# Designing an antibody Fv against a winged helix-turn-helix protein

The target is a winged helix-turn-helix protein from Alicyclobacillus: MRHFVRHGRVMCPRRGLIDVDVCFYCSYLHQVELDKPGPFITCTAPPPATEAERVAYERLGILELAEAIGNVSEACRERGISRKWFYQLKHRFEQEGLQGLAGRSRRPKK

The starting Fv, with VH and VL each numbered sequentially: VH: QVQLQESGPGLVKPSETLSLTCTVSGFSNPRQLFHWVRQAPGKGLEWLGVIAINVAAAYNTPFTSRLTISVDTSKNQFSLKLSSVTAADTAVYYCARRQSRLTNHWGQGTLVTVSS VL: EIVLTQSPDFQSVTPKEKVTITCRASQSVEDVLHWYQQKPDQSPKLLIKHLNTLLSGIPSRFSGSGSGTDFTLTINSLEAEDAATYYCQQNYNFFPTFGQGTKLEIK

All structures and binding outcomes here are computed predictions, and none has been checked by experiment.

## CDR-L3 at the interface

The first step puts tryptophan in place of VL Phe94, and predicted binding is stronger. The starting design has no reliable placement on the target, whereas Trp94 rests against target Val20, Asp21, Phe24 and Leu34 and hydrogen-bonds to Asp21. An indole probably suits this mostly hydrophobic patch because it offers a broader surface than phenylalanine, plus a hydrogen-bond donor. This variant becomes the incumbent, the design on which further replacements are made.

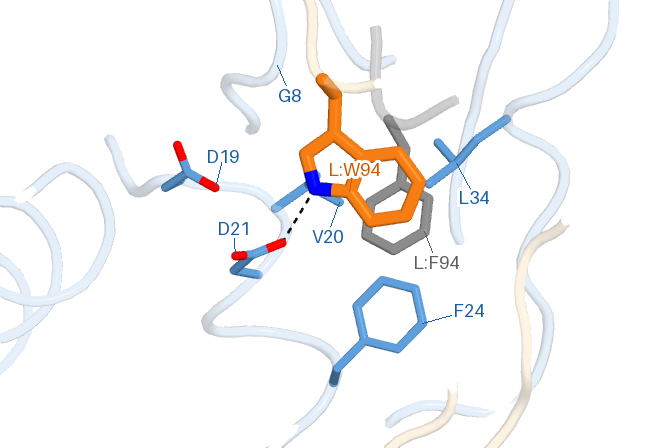
Tryptophan (orange) in place of VL Phe94 (gray), with target residues including Val20, Asp21, Phe24 and Leu34 (blue). Only one of the repeated predictions is pictured each time, with dashes for its possible hydrogen bonds; the discussion ignores those that don't recur across predictions.

With arginine in place of VL Trp94, predicted affinity is far lower. The model finds no convincing complex. Arginine could in principle pair with target Asp21, but its charge is probably unwelcome among the nonpolar side chains that the indole covers.

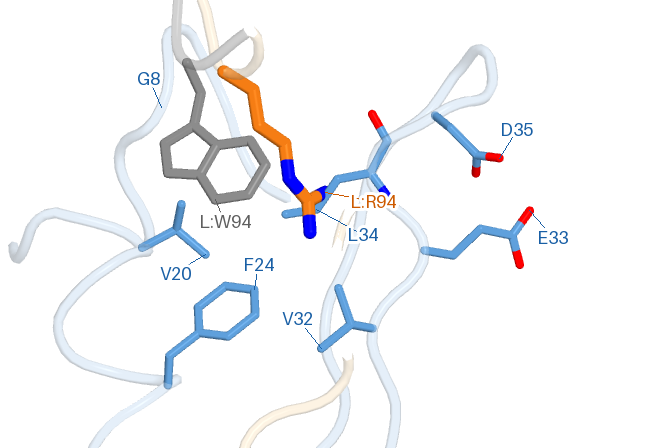
Arginine in place of VL Trp94, overlaid on the incumbent's pose, with target Val20, Phe24 and Leu34.

Methionine in place of VL Trp94 weakens predicted binding. The placement becomes uncertain, which suggests that hydrophobicity alone is insufficient: a flexible thioether has neither the flat ring nor a donor for target Asp21. Trp94 stays.

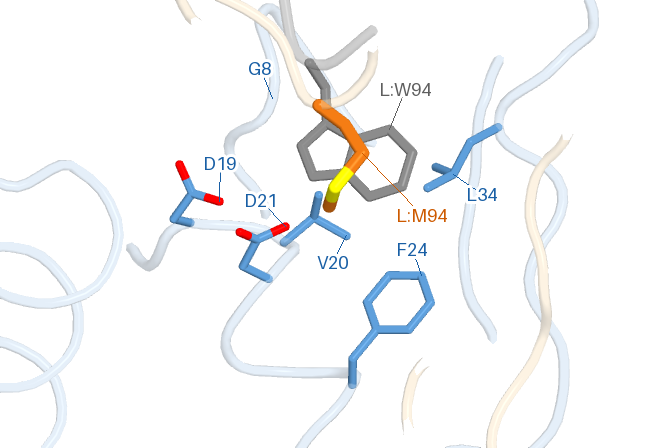
Methionine in place of VL Trp94, overlaid on the incumbent's pose, with target Val20, Asp21, Phe24 and Leu34.

## The VH loops and the target's helices

Phenylalanine in place of VH Arg98, in CDR-H3, makes predicted binding much weaker. The arginine forms a salt bridge with target Asp21, and the variant has no dependable pose. A nonpolar ring presumably leaves that carboxylate without its counter-charge.

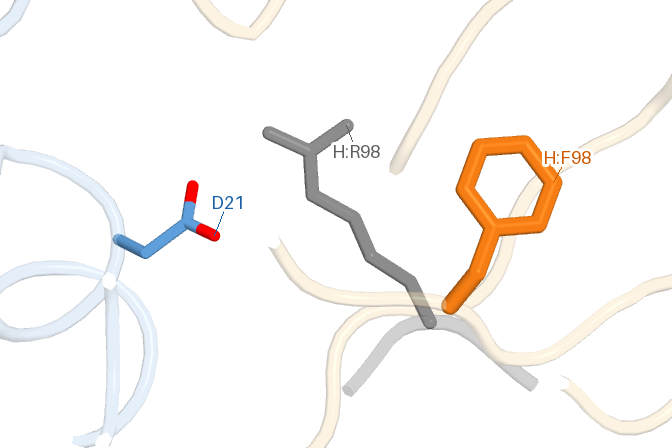
Phenylalanine in place of VH Arg98, overlaid on the incumbent's pose, with target Asp21.

In the same loop, threonine in place of VH Ser100 lowers predicted affinity. Serine hydrogen-bonds to the backbone of target Glu67, while the threonine variant cannot be placed reliably. Since the hydroxyl is retained, branching close to the backbone may be the difficulty.

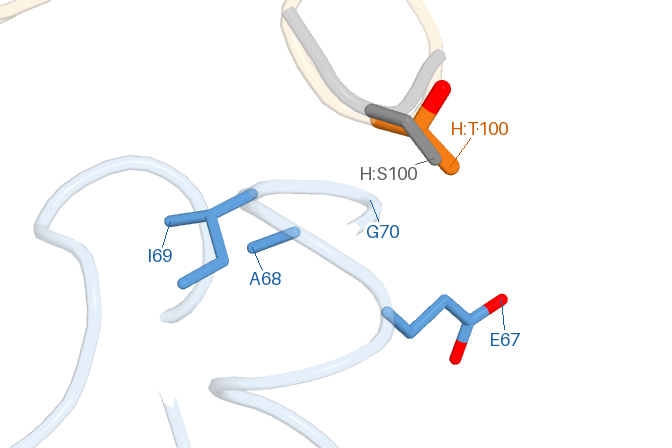
Threonine in place of VH Ser100, with target Glu67, Ala68, Ile69 and Gly70.

The next step puts valine in place of VH Ala57 and leucine in place of VH Ala58, both in CDR-H2, and predicted binding is weaker. Ala57 only grazes target Phe24 and Val32, while Ala58 sits against Phe24. The variant has no clear pose, perhaps through crowding, though neither replacement can be singled out.

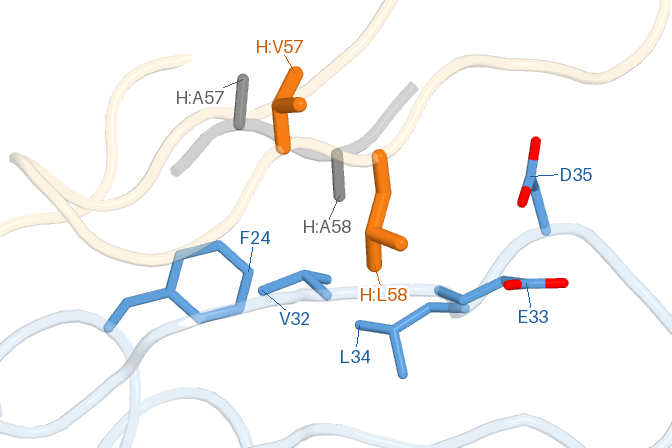
Valine and leucine in place of VH Ala57 and Ala58, overlaid on the incumbent's pose, with target Phe24, Val32 and Leu34.

With valine in place of VH Leu33, in CDR-H1, and histidine in place of VH Arg98, predicted affinity is lower. Leu33 lies against target Asp21, Phe24 and Tyr25, and Arg98 pairs with Asp21. The variant's placement is doubtful; either the shorter valine or the mostly neutral histidine could be responsible.

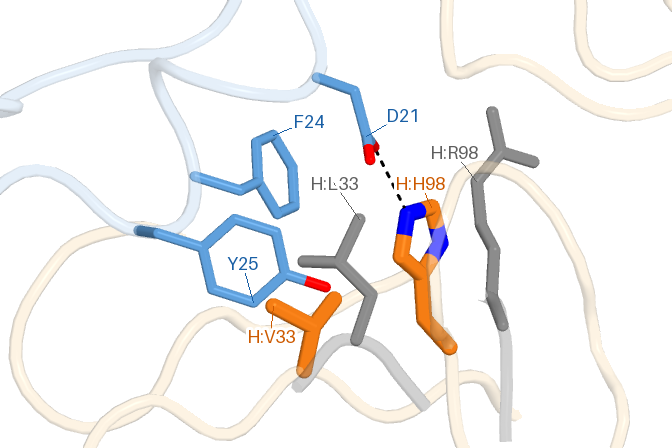
Valine and histidine in place of VH Leu33 and Arg98, with target Asp21, Phe24 and Tyr25.

Isoleucine in place of VH Pro30, in CDR-H1, gives weaker predicted binding. Proline merely brushes target Tyr25, so its contacts do not explain why a reliable pose disappears. Its ring may help to shape the loop.

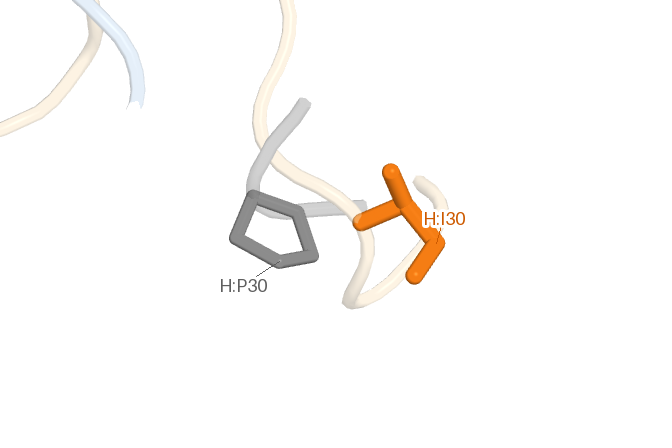
Isoleucine in place of VH Pro30, overlaid on the incumbent's pose, with no target residue near enough to draw.

Tyrosine in place of VH Arg98 lowers predicted affinity. No trustworthy complex emerges. Tyrosine, histidine and phenylalanine all fall short of arginine, which points to a need for positive charge within reach of target Asp21.

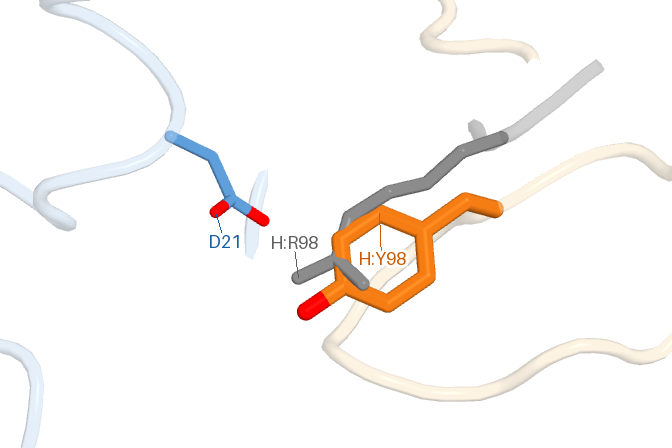
Tyrosine in place of VH Arg98, with target Asp21.

With isoleucine in place of VH Ala52, in CDR-H2, predicted binding weakens. The alanine methyl meets target Phe24, and the variant has no settled placement. There is probably too little room beside that ring for a larger, branched side chain.

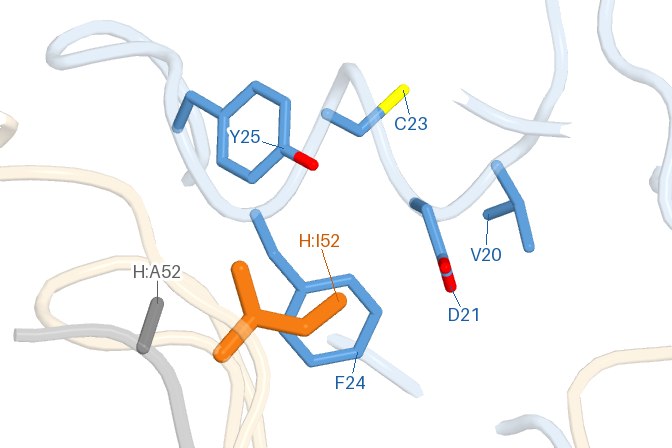
Isoleucine in place of VH Ala52, overlaid on the incumbent's pose, with target Asp21, Phe24 and Tyr25.

Glycine in place of VH Arg31, in CDR-H1, comes with proline in place of VL Phe95, in CDR-L3, and predicted affinity is far lower. Arg31 lies against target Tyr25 and forms a salt bridge with Glu64, while Phe95 covers target Leu34 and Asp35. The variant cannot be positioned with confidence. Both replacements remove contacting side chains and alter backbone flexibility, so either could be costly. The incumbent still carries only VL Trp94 as a change.

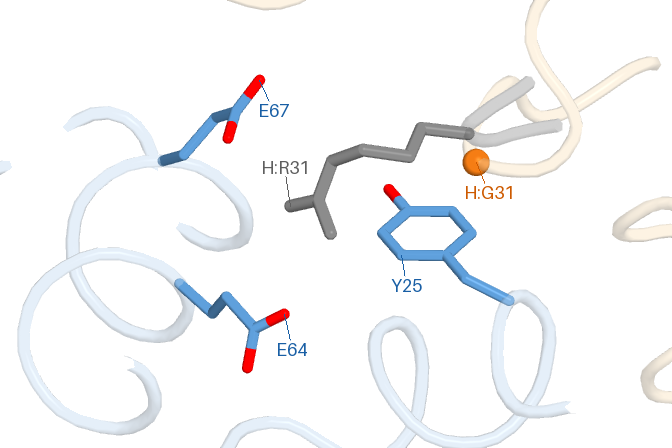
Glycine in place of VH Arg31, overlaid on the incumbent's pose, with target Tyr25, Glu64 and Glu67.

## CDR-H2 and the other loops around the site

Asparagine in place of VH Ala56, in CDR-H2, raises predicted affinity. Alanine hardly reaches target Phe24, whereas asparagine hydrogen-bonds to the backbone of target Phe24 and Cys26 and nestles against Phe24 and Leu29. Its short amide seems well matched to these accessible backbone groups. Elsewhere, VL Tyr92 gains contact with target His7. Asn56 joins the incumbent.

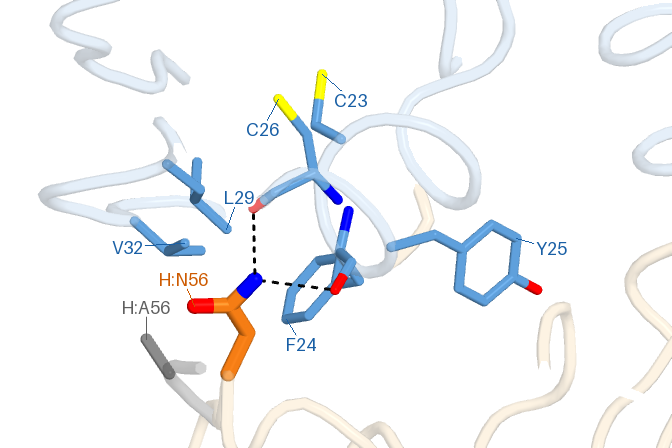
Asparagine in place of VH Ala56, with target Phe24, Cys26 and Leu29.

Serine in place of VL Glu30, in CDR-L1, and asparagine in place of VL Tyr92, in CDR-L3, leave predicted binding about the same. Both positions lose contact with target His7, but the hydrogen bond between the backbones of VL residue 92 and target Gly8 survives. The His7 contacts therefore appear dispensable. Neither replacement is kept.

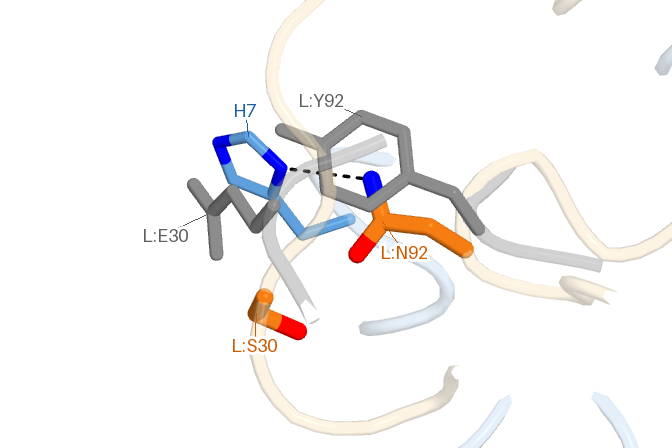
Serine and asparagine in place of VL Glu30 and Tyr92, with target His7.

With tryptophan in place of VH Arg101, in CDR-H3, and methionine in place of VL Trp94, predicted binding is much weaker. Arg101, although near the like charge of target Arg9, makes a salt bridge with target Asp19 and a backbone hydrogen bond with Ala68. Trp101 instead meets target Val20 and Phe24 and hydrogen-bonds to Asp21, as VL Trp94 does in the incumbent, while Met94 touches target Val5, Val20 and Leu34.

VH Ser100 also switches from target Glu67 to Asp19 and Asp21, and VL Glu30 gains a salt bridge with target Arg6. The interface appears to rearrange, with new contacts that fail to repay the losses. Met94 is already unfavorable in an earlier step, so Trp101 cannot take all the blame.

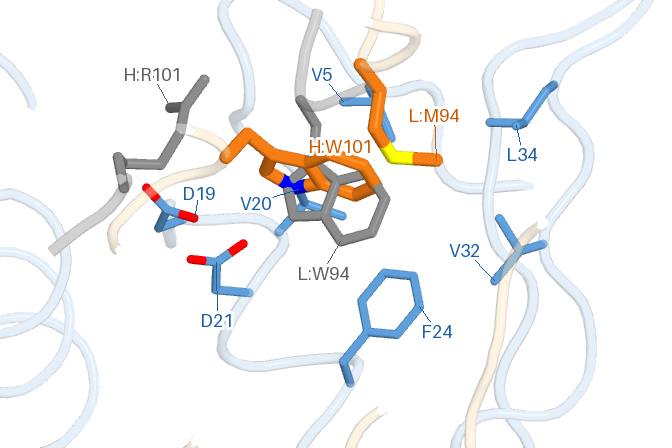
Tryptophan in place of VH Arg101 and methionine in place of VL Trp94, with target Asp19, Val20, Asp21, Phe24 and Leu34.

Threonine in place of VH Ala57 leaves predicted affinity essentially unchanged. It skims target Phe24, as alanine does, and adds a faint touch on Val32. This tolerance hints that Leu58 is the more troublesome half of the earlier CDR-H2 pair. The incumbent keeps alanine.

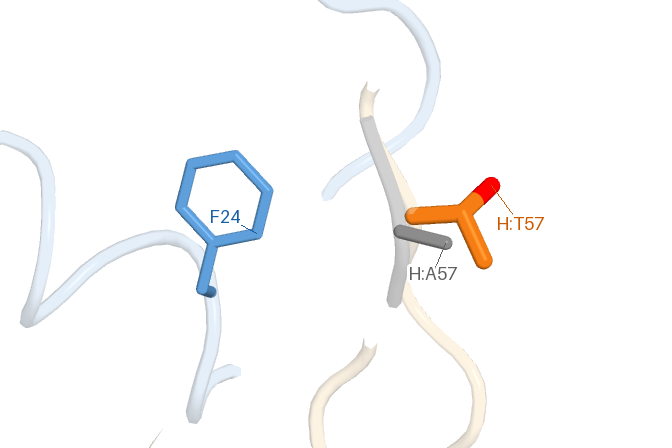
Threonine in place of VH Ala57, with target Phe24.

Tryptophan in place of VH Asn56 sharply lowers predicted affinity. No reliable pose remains. The indole is probably too bulky here and cannot reproduce the amide's bonds to the backbone of target Phe24 and Cys26.

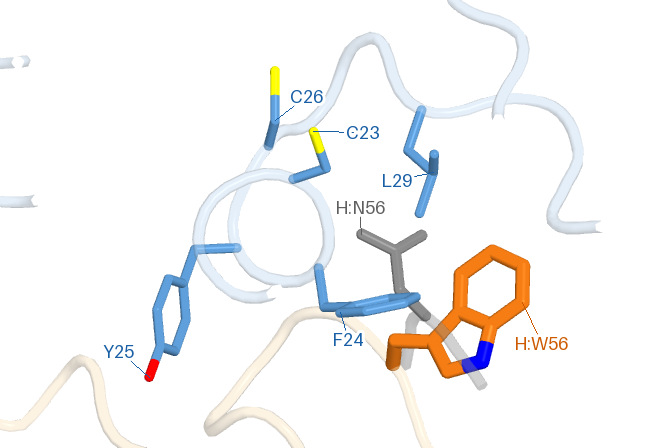
Tryptophan in place of VH Asn56, with target Phe24, Cys26 and Leu29.

## CDR-H3, CDR-L1 and CDR-H1

Arginine in place of VH Ser100, together with isoleucine in place of VL Val29 in CDR-L1, strengthens predicted binding. Serine's bond to the backbone of target Glu67 gives way to arginine resting on target Gly70, and VH Arg101 loses its backbone bond to target Ala68. VL residue 29 makes no lasting target contact before or after. These contacts do not clearly explain the gain, and neither replacement is tested alone. Both enter the incumbent.

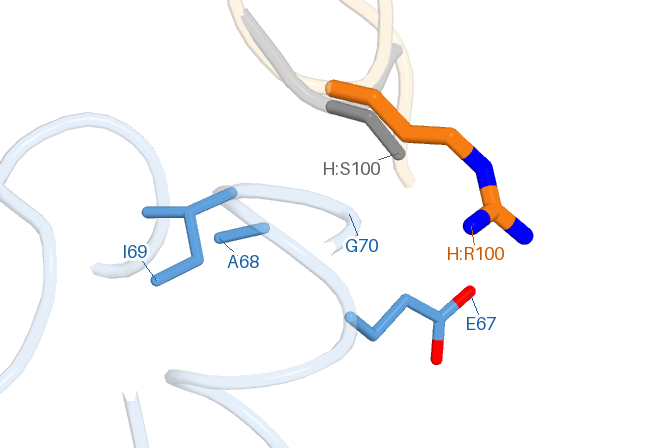
Arginine in place of VH Ser100, with target Glu67, Ala68, Ile69 and Gly70.

With phenylalanine in place of VH Pro30, predicted binding is far weaker. Proline's light touch on target Tyr25 disappears, and the new ring finds no steady partner. VH Trp47 loses target Leu34, and VH Arg101 loses a hydrogen bond to target Gly8. Meanwhile, VH Asn54 gains contact with target Tyr25, and VH Thr61 trades packing for hydrogen bonds at target Asp35. Such scattered changes suggest that proline supports the fit indirectly, consistent with the isoleucine result.

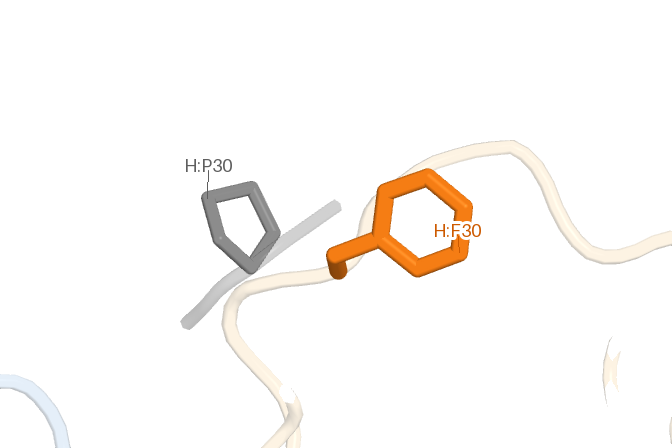
Phenylalanine in place of VH Pro30, with no target residue near enough to draw.

## The interface as a whole

The best design carries VH Asn56 and Arg100 with VL Ile29 and Trp94, and its predicted affinity is far higher than that of the starting design: VH: QVQLQESGPGLVKPSETLSLTCTVSGFSNPRQLFHWVRQAPGKGLEWLGVIAINVNAAYNTPFTSRLTISVDTSKNQFSLKLSSVTAADTAVYYCARRQRRLTNHWGQGTLVTVSS VL: EIVLTQSPDFQSVTPKEKVTITCRASQSIEDVLHWYQQKPDQSPKLLIKHLNTLLSGIPSRFSGSGSGTDFTLTINSLEAEDAATYYCQQNYNWFPTFGQGTKLEIK

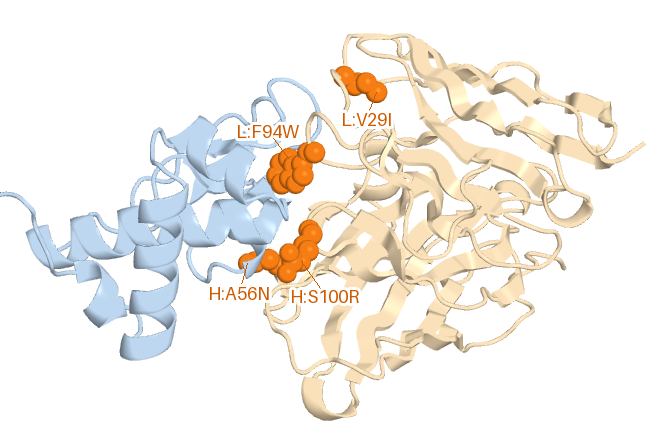
The whole final complex, with the target pale blue, the binder pale orange and side chains that differ from the start as orange spheres.

The predictions favor a binder that surrounds target Phe24 and covers its hydrophobic neighbors. Tryptophan is preferred at VL 94, where it finally contacts target Val5, Val20, Phe24, Val32, Leu34, Pro39 and Ile41. Its early hydrogen bond is gone, so broad packing seems its lasting role. VL Phe95 and VH Leu33 add nonpolar surface, small side chains appear to suit VH 52 and probably VH 58, and asparagine at VH 56 engages the target backbone.

Around this core, the modelled interface pairs VH Arg98, Arg101 and Arg31 with target Asp21, Asp19 and Glu64, respectively, though only Arg98 is tested alone. Proline is favored at VH 30, and VH Arg100 with VL Ile29 is favored as a pair. The predictions argue against arginine or methionine at VL 94, aromatic rings at VH 98, threonine at VH 100, and added bulk at VH 52 or a large ring at VH 56.